Interviewer: The target is a DUF732 domain-containing protein from a Mycobacterium species, with this sequence: MRTYVAILGYIMVGFTLAFHGAPTAQADEDSFVRSVQSLGFPQAPTNLKSIAQSACYYVKLNRDPDEVLGRIIRMTRAEPEQGRQFFRLAVDEFCPEFHGVAG

The starting nanobody, numbered sequentially along its chain, is: QVQLVESGGGLAQAGGSLRLSCAASGRTSSIYSMAWFRQPPGKEREFVAAGIWSRGSTYYADSVKGRFTISRDNAKNTVYLQMNSLKPEDTAVYYCAALLESGSGSSPYDFYWGQGTQVTVSS

Predicted structure:
């Protein structure tokens, strides 16, 4: 279908199917899941998103970032540096106004 | 800025084996980890295995533990997925992925995909 971009001379349509042009918030969350799985977090996507959102909840309550990191490590059984990388990605996805809080 | 090329896919019988390869080229010095994902017919892409480049740690989805092994060669630019005891439910397009340390300030990592290779396991 050649009409989506350039055909101005037709009194026709572009109907329809141009649905795939823009990324969505769901696509960003899926990118977060793939990144943390590649860091060595093989848990289910809903579990990983829940842990990340919980971390942001405590960050917004001004909890000590080292305490939040410790919670992530316990919930995922991660190594300390691995858990910090998770924390950085979680903040950047779910509470980016706190960028840098995870160290 | 990294290119990933998979190979080794094909047809296998249940109980059989296949070995997938993924060669990385480009800015390979920035690679933090390499991973395998798969997309079964009619399903969303799912995690299979990952290896951390700097320390050799490996991680697996529960569905493949004990059957699949991720490894890499001494050149450190190629990752493998050894797939043993194959089942029909392992049928999928298998994707290699790389997580690179980012130079940007917005995210610490960039994510790159290969084009995928088909694995078909018949009953």
């Amino acid at each position: 279908m050649r009409t989506y971009v350039a055909i101005l001379g037709y009194i026709m349509v572009g109907f329809t199917l141009a649905f795939h042009g823009a990324p969505t918030a769901q696509a960003d969350e899926d990118s977060f899941v793939r990144s943390v799985q590649s860091l060595g977090f093989p848990q289910a996507p809903t579990n990983l998103k829940s842990i990340a959102q919980s971390a942001c909840y405590y960050v917004k309550l001004n909890r000590d970032p080292d305490e939040v990191l410790g919670r992530i490590i316990r919930m995922t059984r991660a190594e300390p540096e691995q858990g910090r990388q998770f924390f950085r990605l979680a903040v950047d996805e779910f509470c980016p106004e706190f960028h840098g809080v995870a160290g | 800025q990294v290119q990933l090329v998979e190979s080794g896919g094909g047809l296998a019988q249940a109980g059989g084996s296949l070995r997938l390869s993924c060669a990385a080229s480009g800015r390979t010095s920035s690679i933090y980890s390499m991973a395998w994902f798969r997309q079964p017919p009619g399903k969303e892409r799912e995690f299979v295995a990952a290896g951390i480049w700097s320390r050799g740690s490996t991680y697996y989805a529960d569905s493949v533990k004990g059957r699949f092994t991720i490894s890499r060669d001494n050149a450190k630019n190629t990752v493998y997925l050894q797939m043993n005891s194959l089942k029909p439910e392992d049928t999928a397009v298998y994707y290699c992925a790389a997580l690179l340390e980012s130079g940007s300030g917005s995210s610490p990592y960039d994510f790159y995909w290969g084009q995928g290779t088909q694995v078909t396991v018949s009953s």

Designer: All the structures and binding outcomes here are computed, and none has been checked by experiment.

Interviewer: Is there any binding benefit from Y109L in the first trial?

Designer: None; it is a predicted liability. Y109, in the binder's CDR3, lies against the target's L39, Q85 and L89 and hydrogen-bonds to Q85. With leucine there, the model finds no reliable placement for the nanobody. The starting design seems to depend on the ring, its hydroxyl or both.

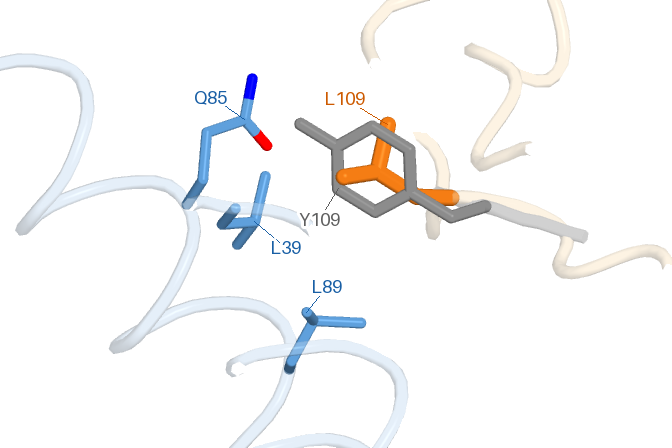
Y109L beside target L39, Q85 and L89, with the old side chain gray, the new one orange and the target's residues blue. Each close-up shows one of several predicted models, with close polar atoms joined by dashes; the description keeps to bonds found in a majority of the models.

Interviewer: Does the I52L/F111L variant hold onto the target as well as before?

Designer: Yes, and it is predicted to hold even better. In CDR2, L52 keeps isoleucine's hydrophobic contact with target L39. In CDR3, F111 rests on target R34 and S35, while the smaller L111 meets only R34. The binder's F37 also gains contact with target Q37, and its P108 with target R88. The nanobody may be settling more comfortably, though neither substitution can take the credit alone. This becomes the baseline.

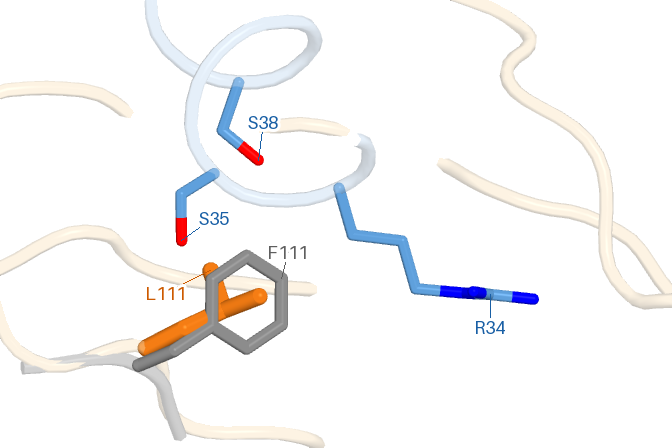
F111L near target R34, S35 and S38.

Interviewer: Consider L111W. Does it raise, lower or preserve binding?

Designer: It lowers predicted binding sharply. L111 sits against target R34, and although tryptophan often stacks well on arginine, this variant has no dependable docking position. I infer that the double ring is too bulky for the space beside that helix.

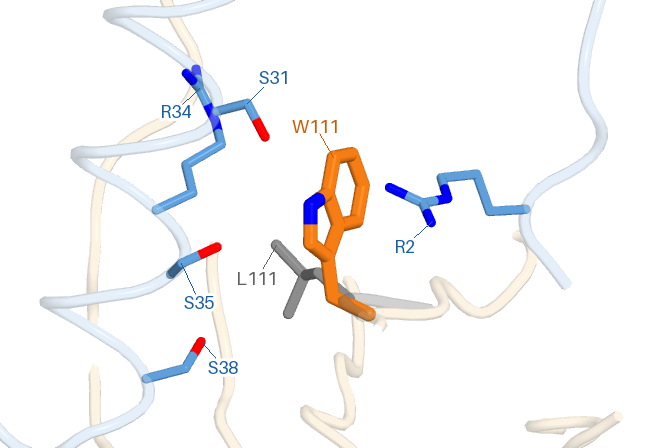
L111W laid onto the earlier design's pose, near target R34, S35 and S38.

Interviewer: Is Y59E deleterious to binding?

Designer: Yes, severely so in the prediction. The binder's Y59, in CDR2, covers target G40 and hydrogen-bonds to Q82. With glutamate, no convincing complex emerges. Glycine leaves backbone exposed for a flat ring to lie on, and a flexible, charged side chain is probably a poor replacement.

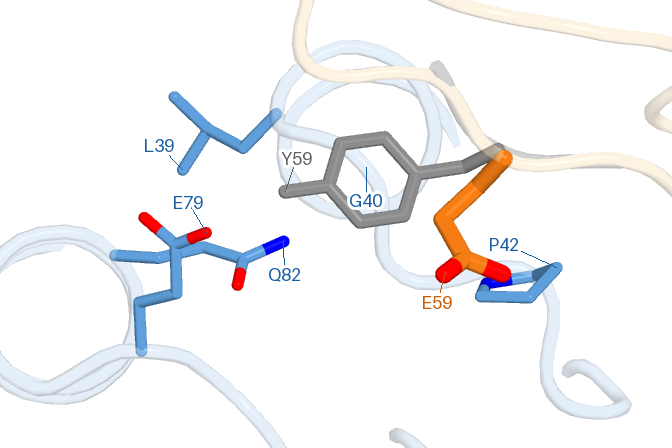
Y59E laid onto the earlier design's pose, near target G40, E79 and Q82.

Interviewer: Will the target be bound less tightly after L100A/L111W?

Designer: Yes, far less tightly, by prediction. The binder's L100, in CDR3, has no consistent contact with the target, whereas L111 lies on target R34. Again the model cannot place the nanobody with confidence. L111W does that by itself, so we learn only that trimming residue 100 does not rescue it.

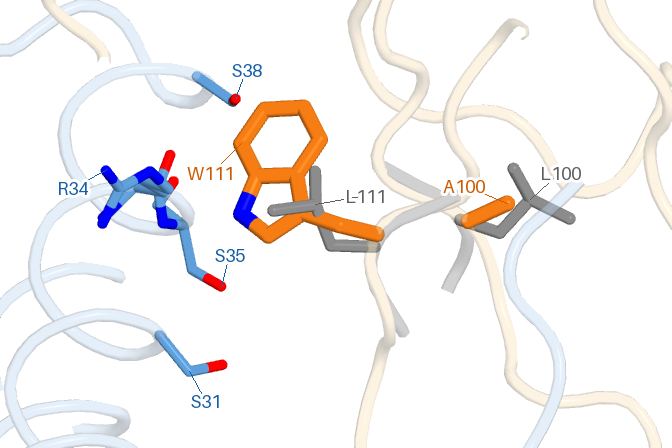
L100A/L111W laid onto the earlier design's pose, with target S31, R34, S35 and S38.

Interviewer: If the Y59Q variant were built, would it beat the baseline?

Designer: Probably not; it is predicted to fall far short. Glutamine is uncharged and can form hydrogen bonds, but it yields no trustworthy pose in place of the tyrosine on target G40 and Q82. Glutamate's charge therefore cannot be the whole explanation at this position. The ring's shape and reach probably matter.

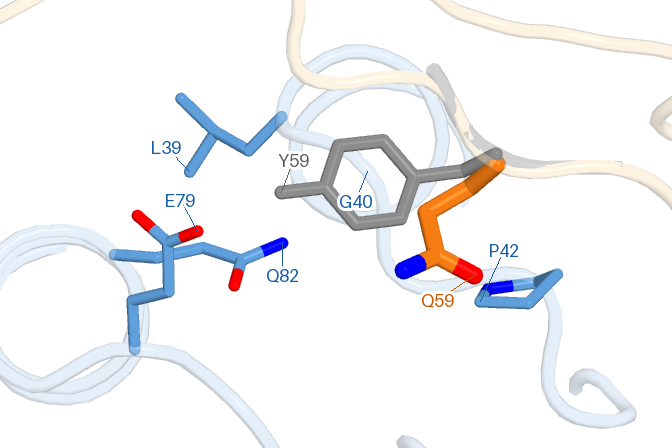
Y59Q laid onto the earlier design's pose, near target G40, P42 and Q82.

Interviewer: Any binding benefit from S106N?

Designer: No benefit and no harm is predicted. Serine and asparagine at this CDR3 position both just graze target D92 and H99, so swapping one small polar group for another changes little. Elsewhere, the binder's R55 loses its salt bridge to target E79 without apparent cost. The baseline keeps S106.

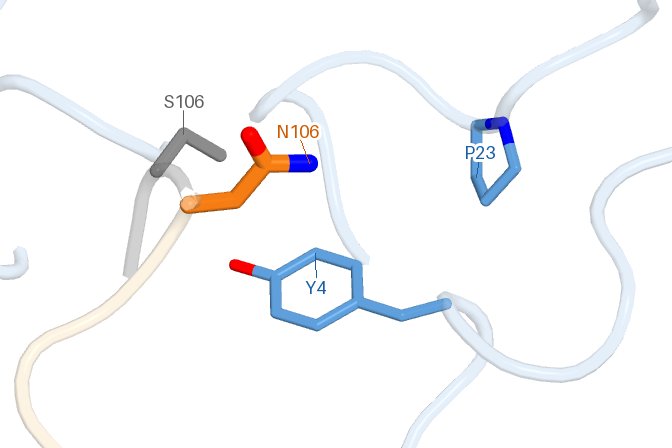
S106N, with target Y4 and P23.

Interviewer: With Y109L made on the current baseline, does the nanobody hold on as well as before?

Designer: Yes, and the prediction is that it holds better. Tyrosine's contacts with target L39 and L89 and its hydrogen bond to Q85 all go, leaving leucine resting on Q85. The binder's Y32 gains contact with Q85, while its P108 loses contact with target L89. Those contacts do not explain the gain. The same substitution hurts the starting design, so its effect evidently depends on I52L/F111L being present. Y109L joins the baseline.

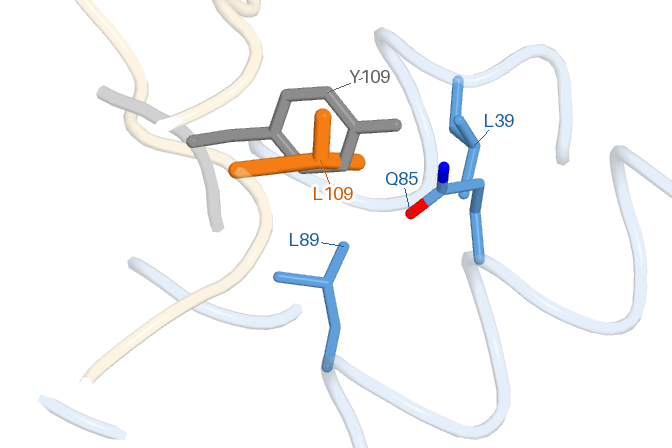
Y109L beside target L39, Q85 and L89.

Interviewer: Consider R55S. Does binding rise, fall or stay the same?

Designer: It rises in the prediction. R55, in CDR2, leans on target E79 and forms a salt bridge with it, while serine makes no lasting contact. An exposed salt bridge can be worth little once the costs of shedding water and immobilizing a long side chain are paid. That may apply here, but the contacts alone show no reason for improvement. R55S is carried forward.

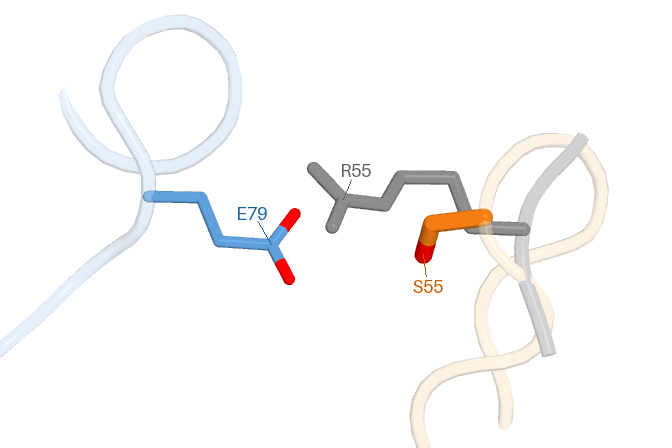
R55S near target E79.

Interviewer: Is P108D deleterious?

Designer: Yes, it is predicted to weaken binding. In this baseline, P108 of CDR3 sits against target L89 and D92. Aspartate gives up that packing and puts a negative charge close to D92, so repulsion is the likely problem. New contacts from the binder's S107 to target R88, and from its L109 to target L89, do not compensate.

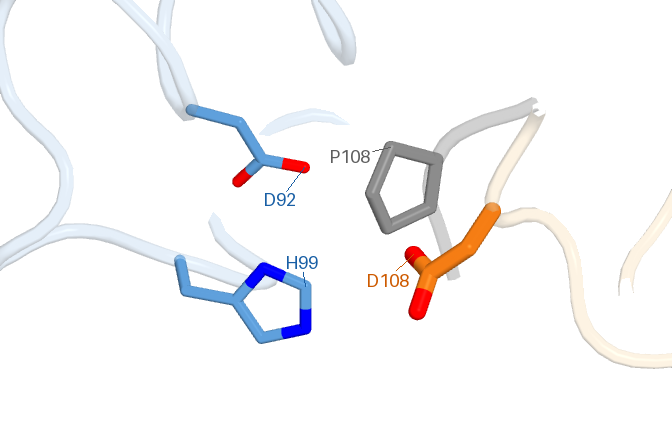
P108D near target D92 and H99, with the old binder laid onto the new pose.

Interviewer: Will the target be bound less tightly after Y32E/S57I?

Designer: Yes, much less tightly in the model. Y32, in CDR1, normally lies on target L39 and Q85, and S57, in CDR2, hydrogen-bonds to target E79. Isoleucine cannot make that bond and finds no stable contact. The nanobody shifts, with E32 forming a salt bridge to target R63. The binder's F47 leaves target P42, and its L99 leaves S35 and S38. One new charge pair accompanies the loss of much central packing, and I cannot divide the blame between the substitutions.

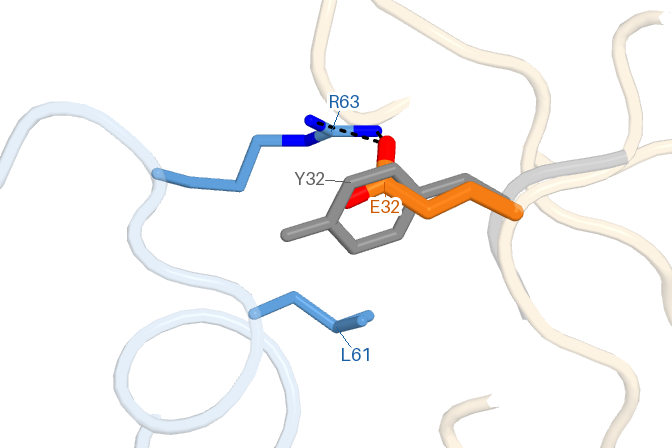
Y32E near target L61 and R63, with the old binder laid onto the new pose.

Interviewer: Would L111M, if built, beat the baseline?

Designer: Probably not; it is expected to fall short. Methionine keeps leucine's contact with target R34 and also reaches S35, so touching more of the target is not enough. Taken with the tryptophan result, this suggests the site suits a compact, branched side chain better than a longer or much bulkier one.

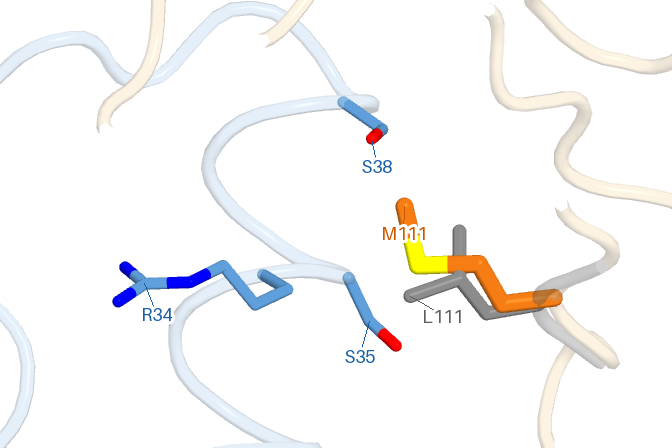
L111M beside target R34, S35 and S38.

Interviewer: Is there any benefit from S33Y?

Designer: None; it is a major predicted liability. The binder's S33, in CDR1, hydrogen-bonds to the backbone of target S38, and with tyrosine the model finds no credible arrangement. A serine bonding to backbone must sit very close to the target, which probably leaves no room for a ring.

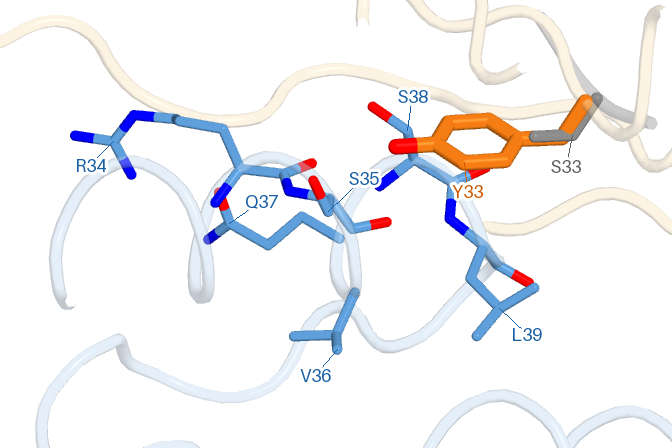
S33Y laid onto the earlier design's pose, near target Q37, S38 and L39.

Interviewer: Does the Y32N/L52V variant hold on as well as the baseline?

Designer: No, it is predicted to hold less well. N32 trades tyrosine's packing on target L39 and Q85 for a hydrogen bond to Q85, while V52 still meets L39. The binder's S33 gains a hydrogen bond to target S38 and contact with L39, and its E101 forms a salt bridge with target R88. However, the binder's F47, L99 and P108 lose contact with target P42, S38 and D92, respectively. The added polar bonds apparently do not repay the lost packing.

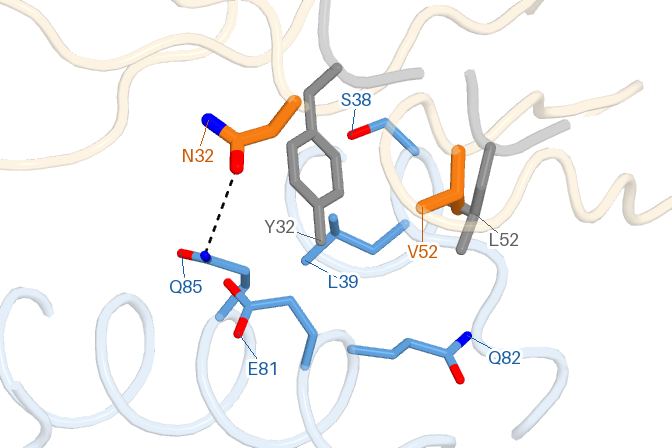
Y32N/L52V around target S38, L39 and Q85.

Interviewer: Consider L52V alone. Does it raise, lower or preserve binding?

Designer: It lowers predicted binding greatly. Leucine sits firmly against target L39, but valine, one carbon shorter, hardly reaches it. Isoleucine also makes that contact, so length appears important. Valine alone falls further below the baseline than the pair does, suggesting that Y32N partly cushions it, perhaps by letting the nanobody resettle around L39.

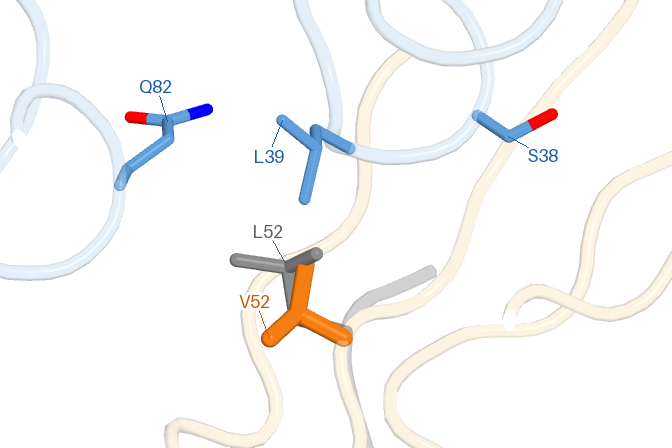
L52V near target S38, L39 and Q82.

Interviewer: Is Y59K/P108V deleterious?

Designer: Yes, strongly, according to the prediction. K59 still lies on target G40 but lacks tyrosine's hydrogen bond to Q82. V108 gives up proline's packing on target L89 and D92 and merely brushes D92 and H99, although the binder's S107 gains contact with target R88. The damage fits the other replacements of Y59, but either substitution could contribute.

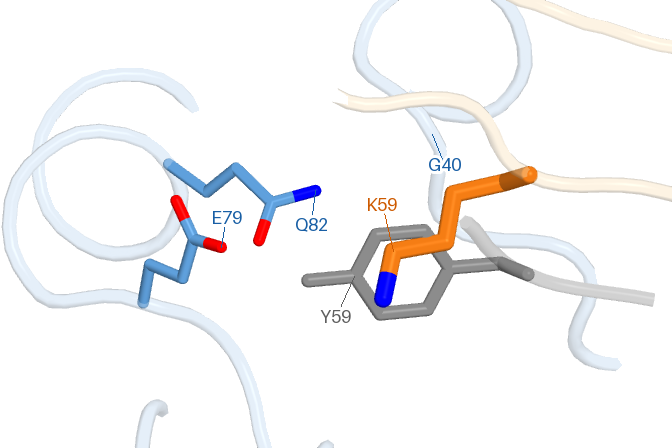
Y59K beside target G40, E79 and Q82.

Interviewer: Will the target be bound less tightly after L99V?

Designer: Yes, the model expects a looser hold. L99, in CDR3, spans target S35, S38 and L39, and valine reaches only the last two. The binder's A50 also loses target S38 and its P108 loses D92, while its Y59 picks up P42. The shorter side chain probably covers this helix less completely.

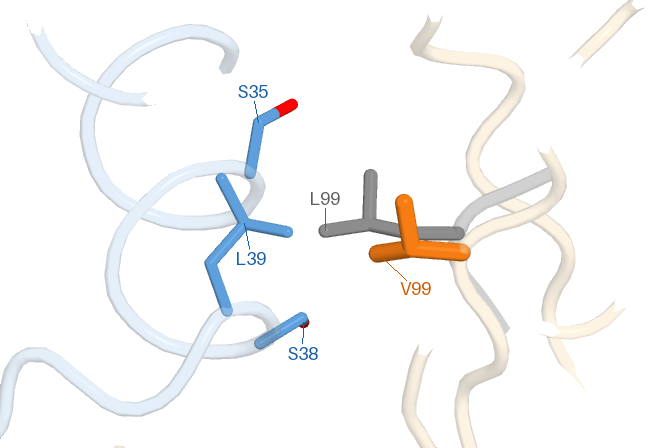
L99V beside target S35, S38 and L39.

Interviewer: If Y32F were built, would it beat the baseline?

Designer: Probably not; they are predicted to be about even. Phenylalanine keeps the packing on target L39 and Q85 and adds E81, and the binder's S55 gains a hydrogen bond to target E79. The ring seems to do the work here, with the hydroxyl dispensable. The baseline keeps Y32.

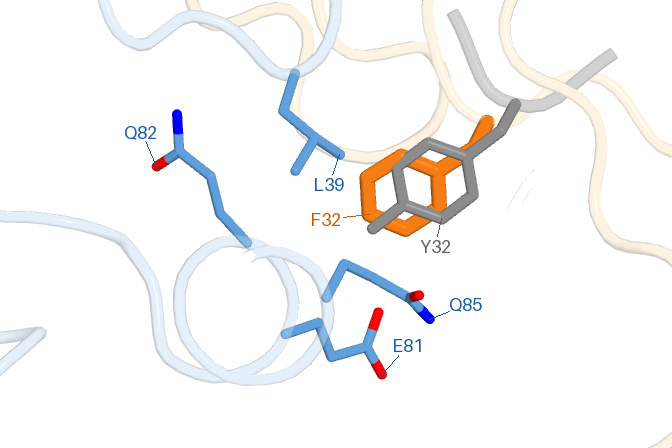
Y32F among target L39, E81, Q82 and Q85.

Interviewer: Any binding benefit from P108N?

Designer: Neither benefit nor harm is predicted, so P108 stays. Asparagine loses proline's packing on target L89 and only skims D92, which suggests that packing is not essential. Since asparagine is close to aspartate in size but neutral, the comparison supports charge as the trouble with P108D.

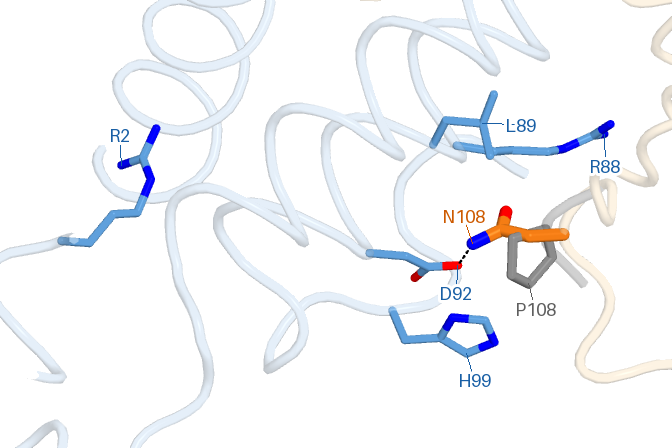
P108N near target R88, L89 and D92.

Interviewer: Which design comes out best overall?

Designer: The one carrying I52L/R55S/Y109L/F111L. Its predicted binding is far better than the starting design's, though the modelled interface is only moderately confident. Its sequence is: QVQLVESGGGLAQAGGSLRLSCAASGRTSSIYSMAWFRQPPGKEREFVAAGLWSSGSTYYADSVKGRFTISRDNAKNTVYLQMNSLKPEDTAVYYCAALLESGSGSSPLDLYWGQGTQVTVSS

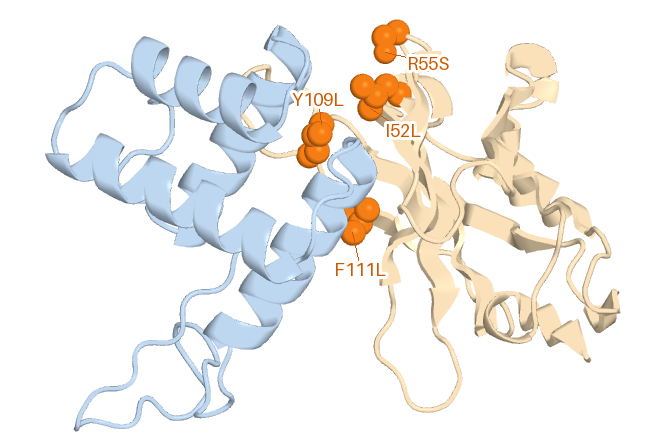
The whole final complex, with the target pale blue, the binder pale orange and the side chains that differ from the start as orange spheres.

Interviewer: What does this target want from a binder?

Designer: The predictions favor close packing along the target helix from R34 to L39. On the binder, that means leucine at 52 and 99, long enough to reach L39, and a compact leucine at 111 against R34. They favor a small serine at 33 to bond with the backbone of S38, a tyrosine or phenylalanine ring at 32 over L39 and Q85, and tyrosine at 59 to cover G40 and bond to Q82. The binder's framework residues F37, F47 and W113 add packing on target R34, Q37 and P42, though no trial varies them.

Around that core, the predictions prefer serine to arginine at binder position 55, accept proline or asparagine at 108, and favor leucine at 109 only with I52L/F111L in place. They argue against large rings at 33, tryptophan or methionine at 111, valine at 52 or 99, flexible polar replacements for Y59, and negative charge beside target D92. Throughout, keeping the central fit counts for more in the predictions than adding a salt bridge or an extra contact.